Client: The site on this Hsp20/alpha crystallin family protein mixes methionine, cysteine and tyrosine side chains with exposed backbone and acidic residues. How does a nanobody cover the greasy parts while satisfying the polar ones?

The target is: MSEMANVEDKEEIKEIEEKSVKRVLIPEICMYDNKESTGYIMEVILPGVEKEDVKVKMNKDNLVIYGESDNIKYGGVFQLCCPVDHENAKSTYNNGLLKIEVPYIDELKDIIEVKIE

The starting nanobody is: EVQVVESGGGLVQPGGSLRLSCAASGFTGPFSSFHVGWYRQAPGNQHERVAIITSGGITYYPDSVKGRFTISRDNAKNTGYLQMNSLKSEDTAVYYCAALLLGRRFLYYWGQGTQVTVSS

Here is the predicted structure of the unmutated complex.
Amino acid sequence: MSEMANVEDKEEIKEIEEKSVKRVLIPEICMYDNKESTGYIMEVILPGVEKEDVKVKMNKDNLVIYGESDNIKYGGVFQLCCPVDHENAKSTYNNGLLKIEVPYIDELKDIIEVKIE
Amino acid sequence: EVQVVESGGGLVQPGGSLRLSCAASGFTGPFSSFHVGWYRQAPGNQHERVAIITSGGITYYPDSVKGRFTISRDNAKNTGYLQMNSLKSEDTAVYYCAALLLGRRFLYYWGQGTQVTVSS
């Protein structure tokens, strides 16, 4: 073993240990239809994470969750089967439970009757 | 265990039509609780989502098939369908049905696929 390799290994190990002080977990998620069957209700479990330390990002196909507590980092990318109208997503957070409500994309939402003259 | 089986693939000329079926079995509860999707994969390509119908009947199609493909479902028969009209050579692929069960452990159940070949 070279002397340079041993020095670099110690520094890398220290950096890895500092970065891995917290366990990294994929949060548990539960998804179901809303009452009207027009969108998802998604419940994400982030025990011990304060509201200010939660990040939620979405596009029409993906939900991205980050959360961090003193001991644990949560991170996950969840691919959505049914595309969503992410610009109308709503979320609340209470005691480690992130609840997201988001409509499905509905191309017929703004359809109107056209008069026949 | 939940199973999904596709059928109805085959060889068809350009401009022709095929109707694919997706039969689901082995689940508890109503089929109406599933979202149903059709995906396709041509050799060397990634899976492409070509139709979705939600449990509530909302449908989605990408521009590549919109107006030509129609997804439907018969919840009494535990079956989804994909009607494919005005077929083009670019539609040649293996077509997969997916049933998505929502809940604590949302799960996709996939079939083994059915080949669709559009050629003169």

Consultant: Its CDR3 lies along the target's I29 to Y32 strand and reaches C81, while CDR2 meets target D33, C82 and Y104. Numbering runs sequentially along each chain, with no antibody scheme. All structures and binding changes here are computed predictions, not measurements.

Client: In CDR3, binder F106 rests against target I29 and M31. What's the likely effect of F106E?

Consultant: Likely a large gain in binding, making this mutant the current lead. Glutamate lies against target M31 and C81 and hydrogen-bonds to Y40 and the C81 backbone. It probably satisfies polar groups that phenylalanine cannot.

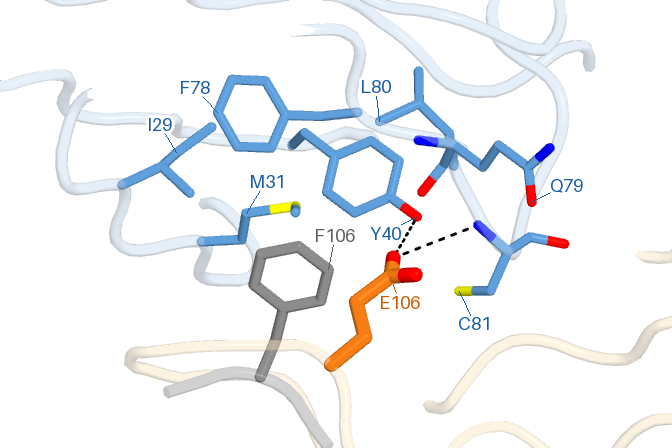
F106E is shown with target I29, M31, Y40 and C81, the old side chain gray, the new one orange and target residues blue. The close-ups each come from a single predicted structure, whose polar contacts are dashed; some don't hold up in repeat predictions, and the text doesn't count them.

Client: Binder R105 only grazes target I29. If R105G were built, would it beat the current lead?

Consultant: Most likely, yes, so the lead becomes F106E/R105G. Glycine makes a backbone-to-backbone hydrogen bond with target I29, although binder Y60 loses a contact with target I105. Its flexibility may let the loop settle against the strand.

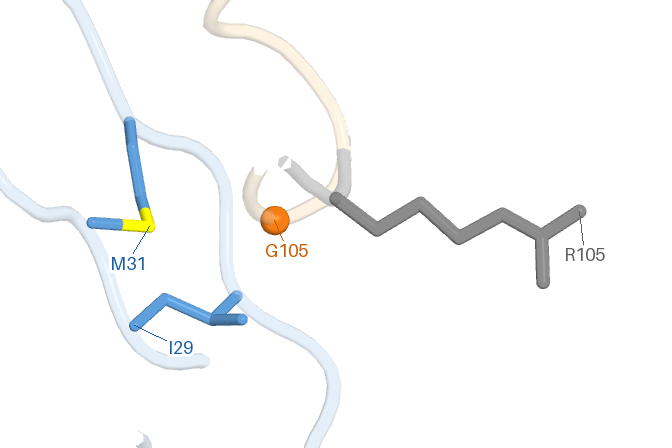
R105G is shown beside target I29 and M31.

Client: In CDR2, S55 hydrogen-bonds to target D33. Is S55K an improvement?

Consultant: No, predicted binding is neither better nor worse, and serine stays. Lysine forms a salt bridge with D33, but the cost of restraining and desolvating it may cancel the benefit.

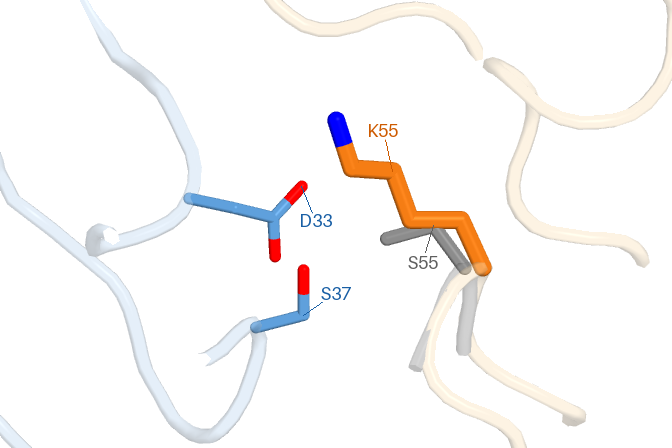
S55K is shown with target D33 and S37.

Client: L102 in CDR3 sits against target M31, Y32 and Y40. Is the binder improved by L102Y?

Consultant: It appears not; predicted binding worsens sharply. Tyrosine keeps target Y32 and hydrogen-bonds to D33, but leaves M31 and Y40. The new bond seems poor compensation for leucine's hydrophobic fit.

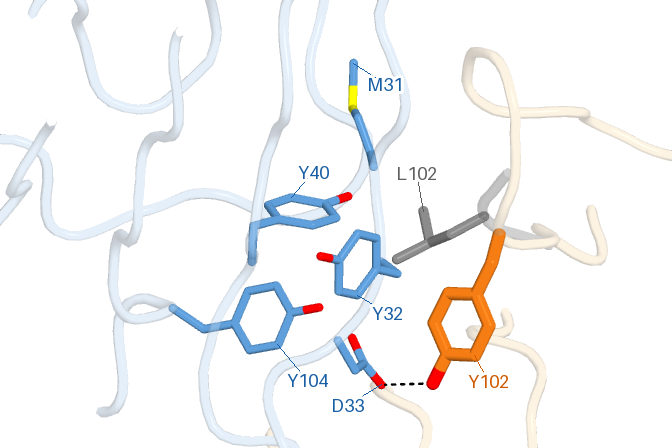
L102Y appears among target M31, Y32, D33 and Y40.

Client: Binder G103 shares a backbone hydrogen bond with target M31. What is the impact of G103I?

Consultant: Predicted binding strength falls steeply. The mutant cannot be placed reliably on the target, so its contacts are unknown. A branched side chain may prevent the loop shape that glycine allows.

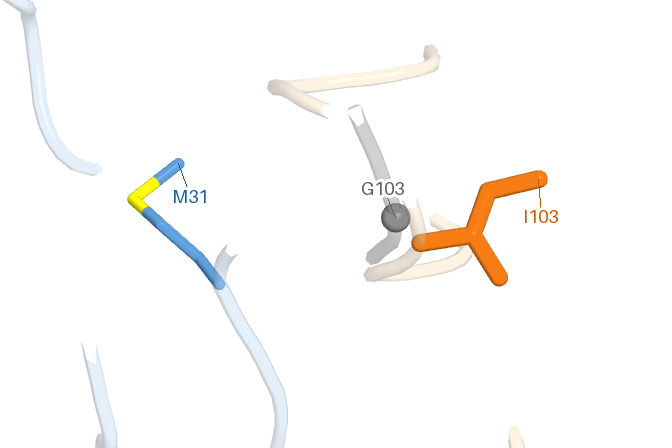
G103I is shown beside target M31.

Client: Binder E106 touches target M31, L80 and C81, hydrogen-bonding to Y40 and the C81 backbone. What would E106Q do?

Consultant: Likely no real change, so glutamate stays. Glutamine keeps those contacts and adds a hydrogen bond to the target's Q79 backbone. This suggests that shape and hydrogen bonding matter more here than charge.

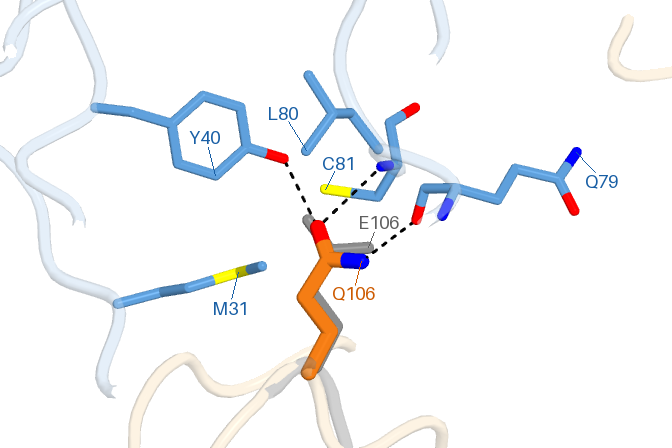
E106Q appears with target M31, Y40, Q79, L80 and C81.

Client: In the current lead, R104 of CDR3 just brushes target I29. Would R104F bind better?

Consultant: Probably not; it is expected to fall far short. Phenylalanine settles against target C30, which doesn't explain the loss. Perhaps a large hydrophobic ring favors a different loop conformation.

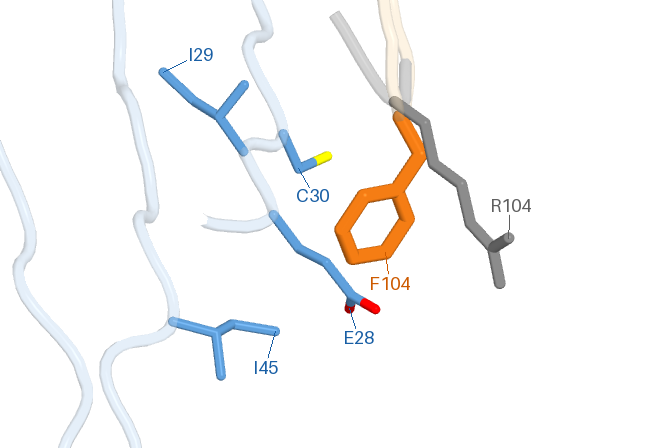
R104F is shown near target E28, I29, C30 and I45.

Client: I58 in CDR2 contacts target T38, Y104 and D106. Does I58N improve binding?

Consultant: No, the prediction is a large regression. No dependable bound arrangement emerges, so I can only infer that small, polar asparagine cannot replace isoleucine's nonpolar packing.

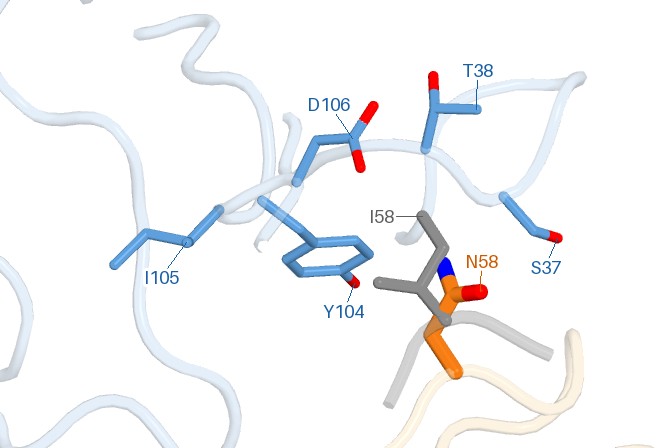
I58N is shown with target T38, Y104 and D106.

Client: Is the binder improved by I58R, replacing that same isoleucine beside target T38, Y104 and D106?

Consultant: It appears not; modelled binding is much worse. Arginine keeps target Y104 and forms a salt bridge with D106, but loses T38. Binder Y60 gains contacts with target I105, while binder T54 and R49 lose target Y104 and P83, respectively. Compact packing seems worth more than the charge pair.

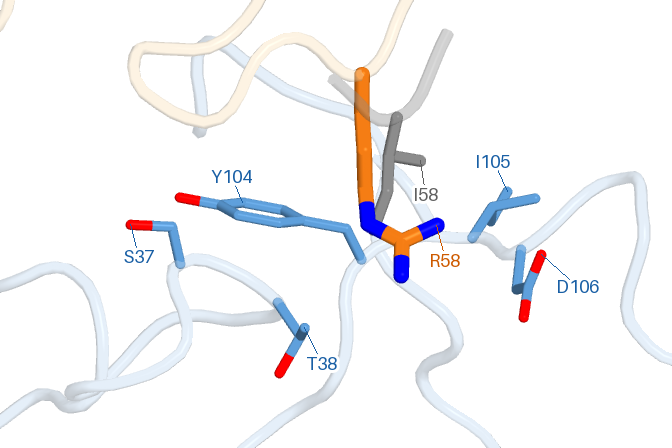
I58R appears beside target T38, Y104, I105 and D106.

Client: L100 in CDR3 leans on target C81. How does L100I affect binding strength?

Consultant: Predicted strength increases, and the current lead becomes F106E/R105G/L100I. Isoleucine also touches C81, so the contacts offer no explanation. Branching nearer the backbone might steady the base of the loop.

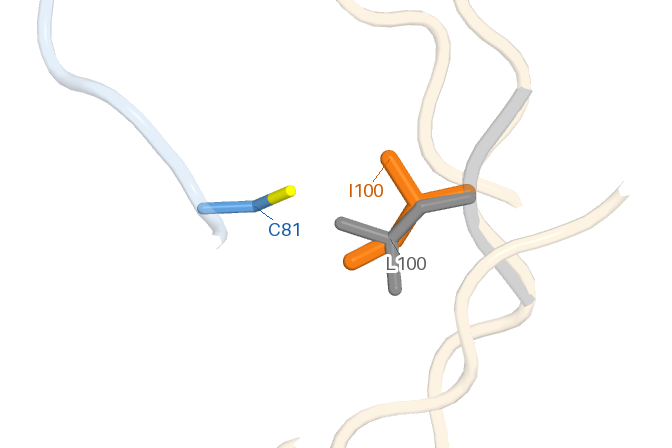
L100I is shown next to target C81.

Client: Back at binder E106, with its hydrogen bonds to target Y40 and the C81 backbone, what's the likely effect of E106W?

Consultant: Likely a large loss in binding. Tryptophan touches more of the target, including F78, and still bonds to Y40, but the C81 backbone bond disappears. The rigid ring is probably too bulky to fit comfortably.

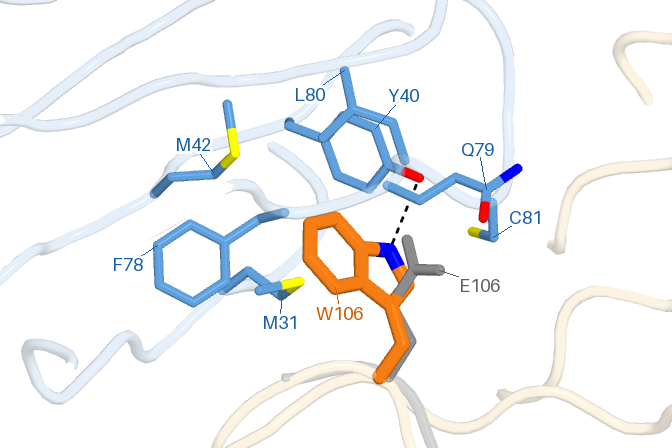
E106W appears among target M31, Y40, F78, L80 and C81.

Client: Binder S55 still has its hydrogen bond to target D33. Would an S55G mutant beat the current lead?

Consultant: Probably not; they are predicted to be even, and the lead stands. Glycine has no lasting target contact, while binder H35 picks up a hydrogen bond to D33. The serine's bond looks dispensable or replaceable.

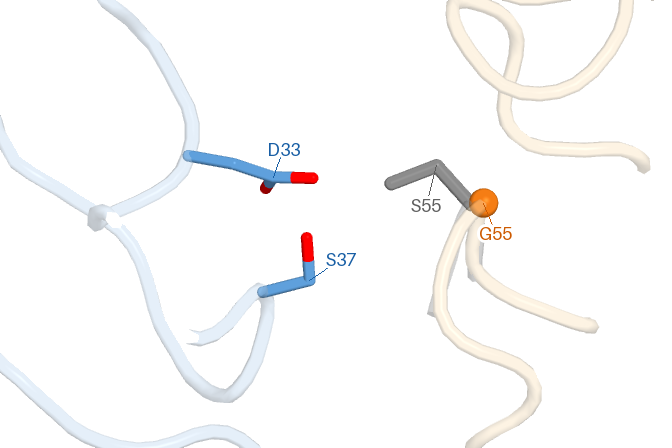
S55G is shown near target D33 and S37.

Client: Binder R104 has only that glancing contact with target I29. Does R104K represent an improvement?

Consultant: No, computed binding is about the same, so arginine stays. Lysine skims target I29 and C30. Both side chains are flexible and positive, and neither seems to contribute much.

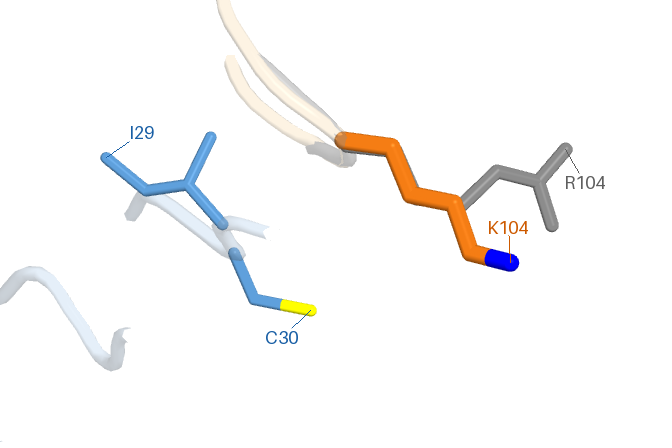
R104K appears beside target I29 and C30.

Client: I52 in CDR2 presses against target C82. Is the binder improved by I52W?

Consultant: It appears not; predicted binding drops greatly. Tryptophan hydrogen-bonds to the target's C81 backbone and touches P83, but gives up C82, and binder R49 loses its own contact with P83. The ring may crowd a spot that isoleucine fills neatly.

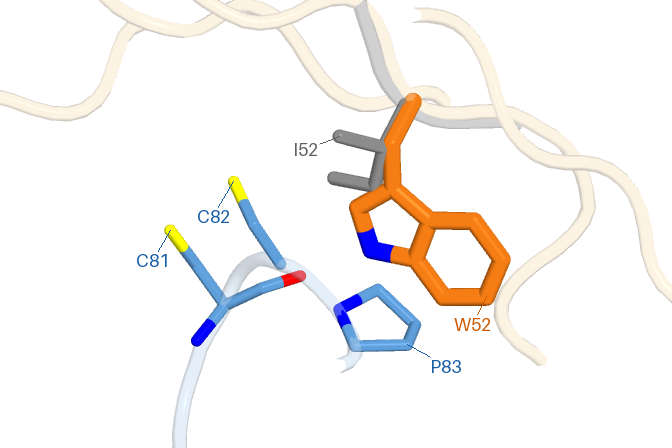
I52W is shown with target C81, C82 and P83.

Client: Binder E106 spans target M31, L80 and C81 while making its hydrogen bonds. What is the impact of E106D?

Consultant: Binding strength is predicted to decrease. Aspartate retains the bonds to target Y40 and the C81 backbone, but no longer touches M31 or L80. With charge unchanged, glutamate's extra methylene probably earns its place through reach and packing.

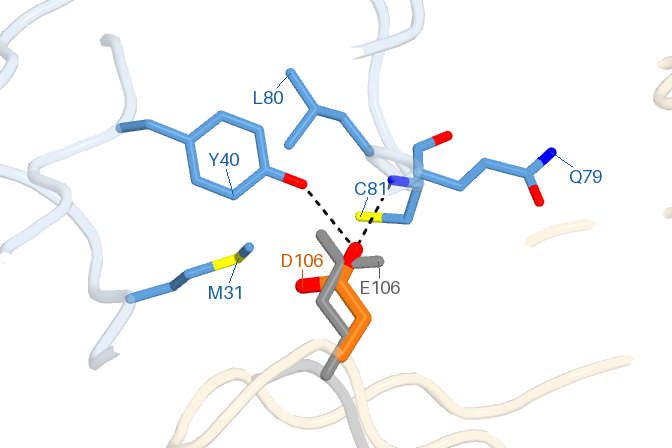
E106D appears with target M31, Y40, L80 and C81.

Client: What would E106Y do at that same binder position, between target M31, Y40, L80 and C81?

Consultant: It would likely cause a large loss. Tyrosine keeps glutamate's packing partners and hydrogen bonds, so the contacts don't account for it. Since phenylalanine and tryptophan also fare poorly, aromatic bulk seems ill suited here.

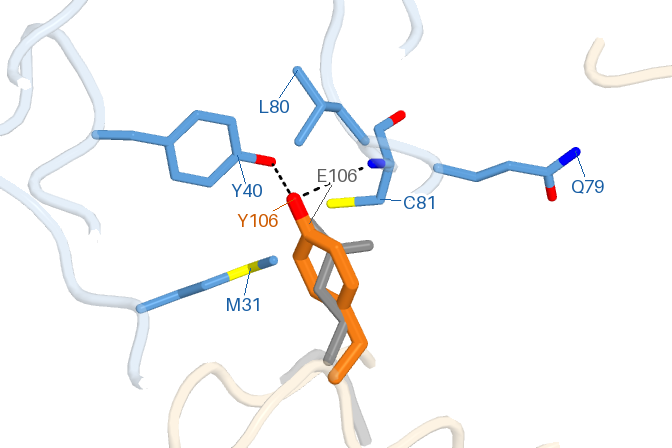
E106Y is shown among target M31, Y40, L80 and C81.

Client: Suppose R104S were built, replacing the binder arginine that grazes target I29. Would it beat the current lead?

Consultant: Probably not; the prediction is a tie, leaving the lead unchanged. Serine also scarcely meets I29. Neither length nor positive charge appears necessary here, although phenylalanine is poorly tolerated.

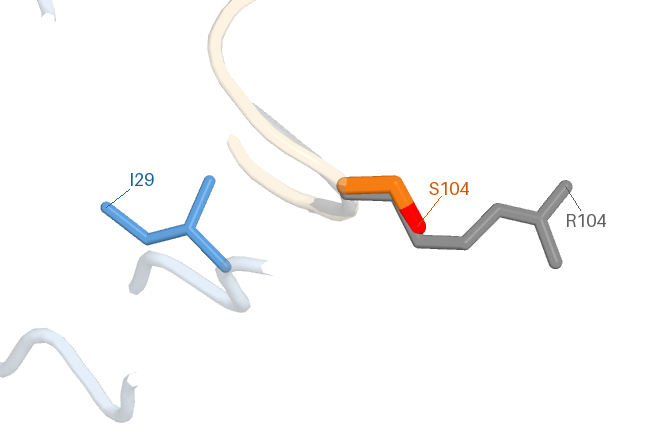
R104S is shown beside target I29.

Client: T54 in CDR2 nestles against target C82 and Y104. Is T54R an improvement?

Consultant: No, a large regression is predicted. Arginine keeps both contacts, adding a salt bridge to target D33 and a hydrogen bond to Y104. However, binder I58 loses its contact with Y104, so the long side chain may disrupt its neighbor's packing.

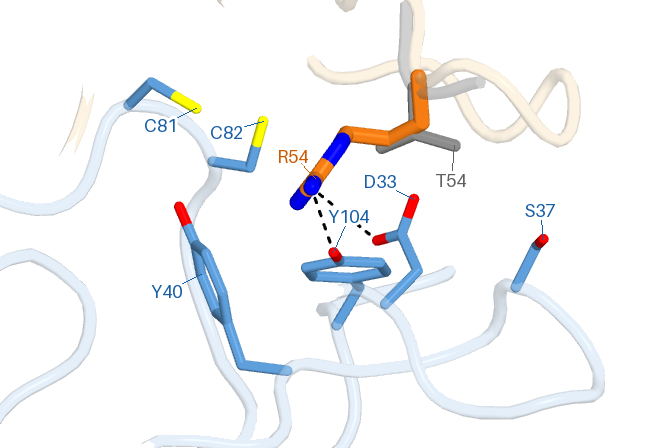
T54R appears with target D33, C82 and Y104.

Client: Which design comes out best overall?

Consultant: F106E/R105G/L100I, which has a confidently modelled interface and is predicted to bind far better than the start.

Its sequence is: EVQVVESGGGLVQPGGSLRLSCAASGFTGPFSSFHVGWYRQAPGNQHERVAIITSGGITYYPDSVKGRFTISRDNAKNTGYLQMNSLKSEDTAVYYCAAILLGRGELYYWGQGTQVTVSS

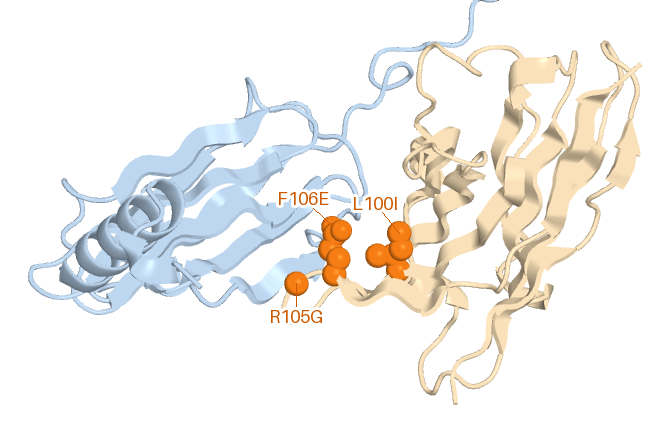
The whole final complex is shown with the target pale blue, the binder pale orange and the side chains that differ from the start as orange spheres.

Client: So what does this target want from a binder?

Consultant: The predictions favor a CDR3 that hydrogen-bonds to the target's backbone while covering the nonpolar groups beside it. At binder position 106, that means glutamate or glutamine, long enough to touch target M31 and L80, with a polar tip for Y40 and the C81 backbone. Glycines at binder 103 and 105 suit pairing with the target strand. Leucine at 102 covers target M31, Y32 and Y40, and isoleucine is preferred to leucine at 100, against target C81.

In CDR2, they favor keeping compact, branched I52, T54 and I58 over the target's C82 and Y104 patch. Binder H35 hydrogen-bonds to target Y104, and framework R49 and K66 form salt bridges with target D61 and E107, though no mutant tests their importance. Binder 55 accepts serine, lysine or glycine, and 104 accepts arginine, lysine or serine.

The predictions argue against aromatic rings at binder 52, 102, 104 and 106, arginine at 54 or 58, asparagine at 58, isoleucine at 103 and the shorter aspartate at 106. On this surface, an added hydrogen bond or salt bridge does not appear to repay the loss of close packing.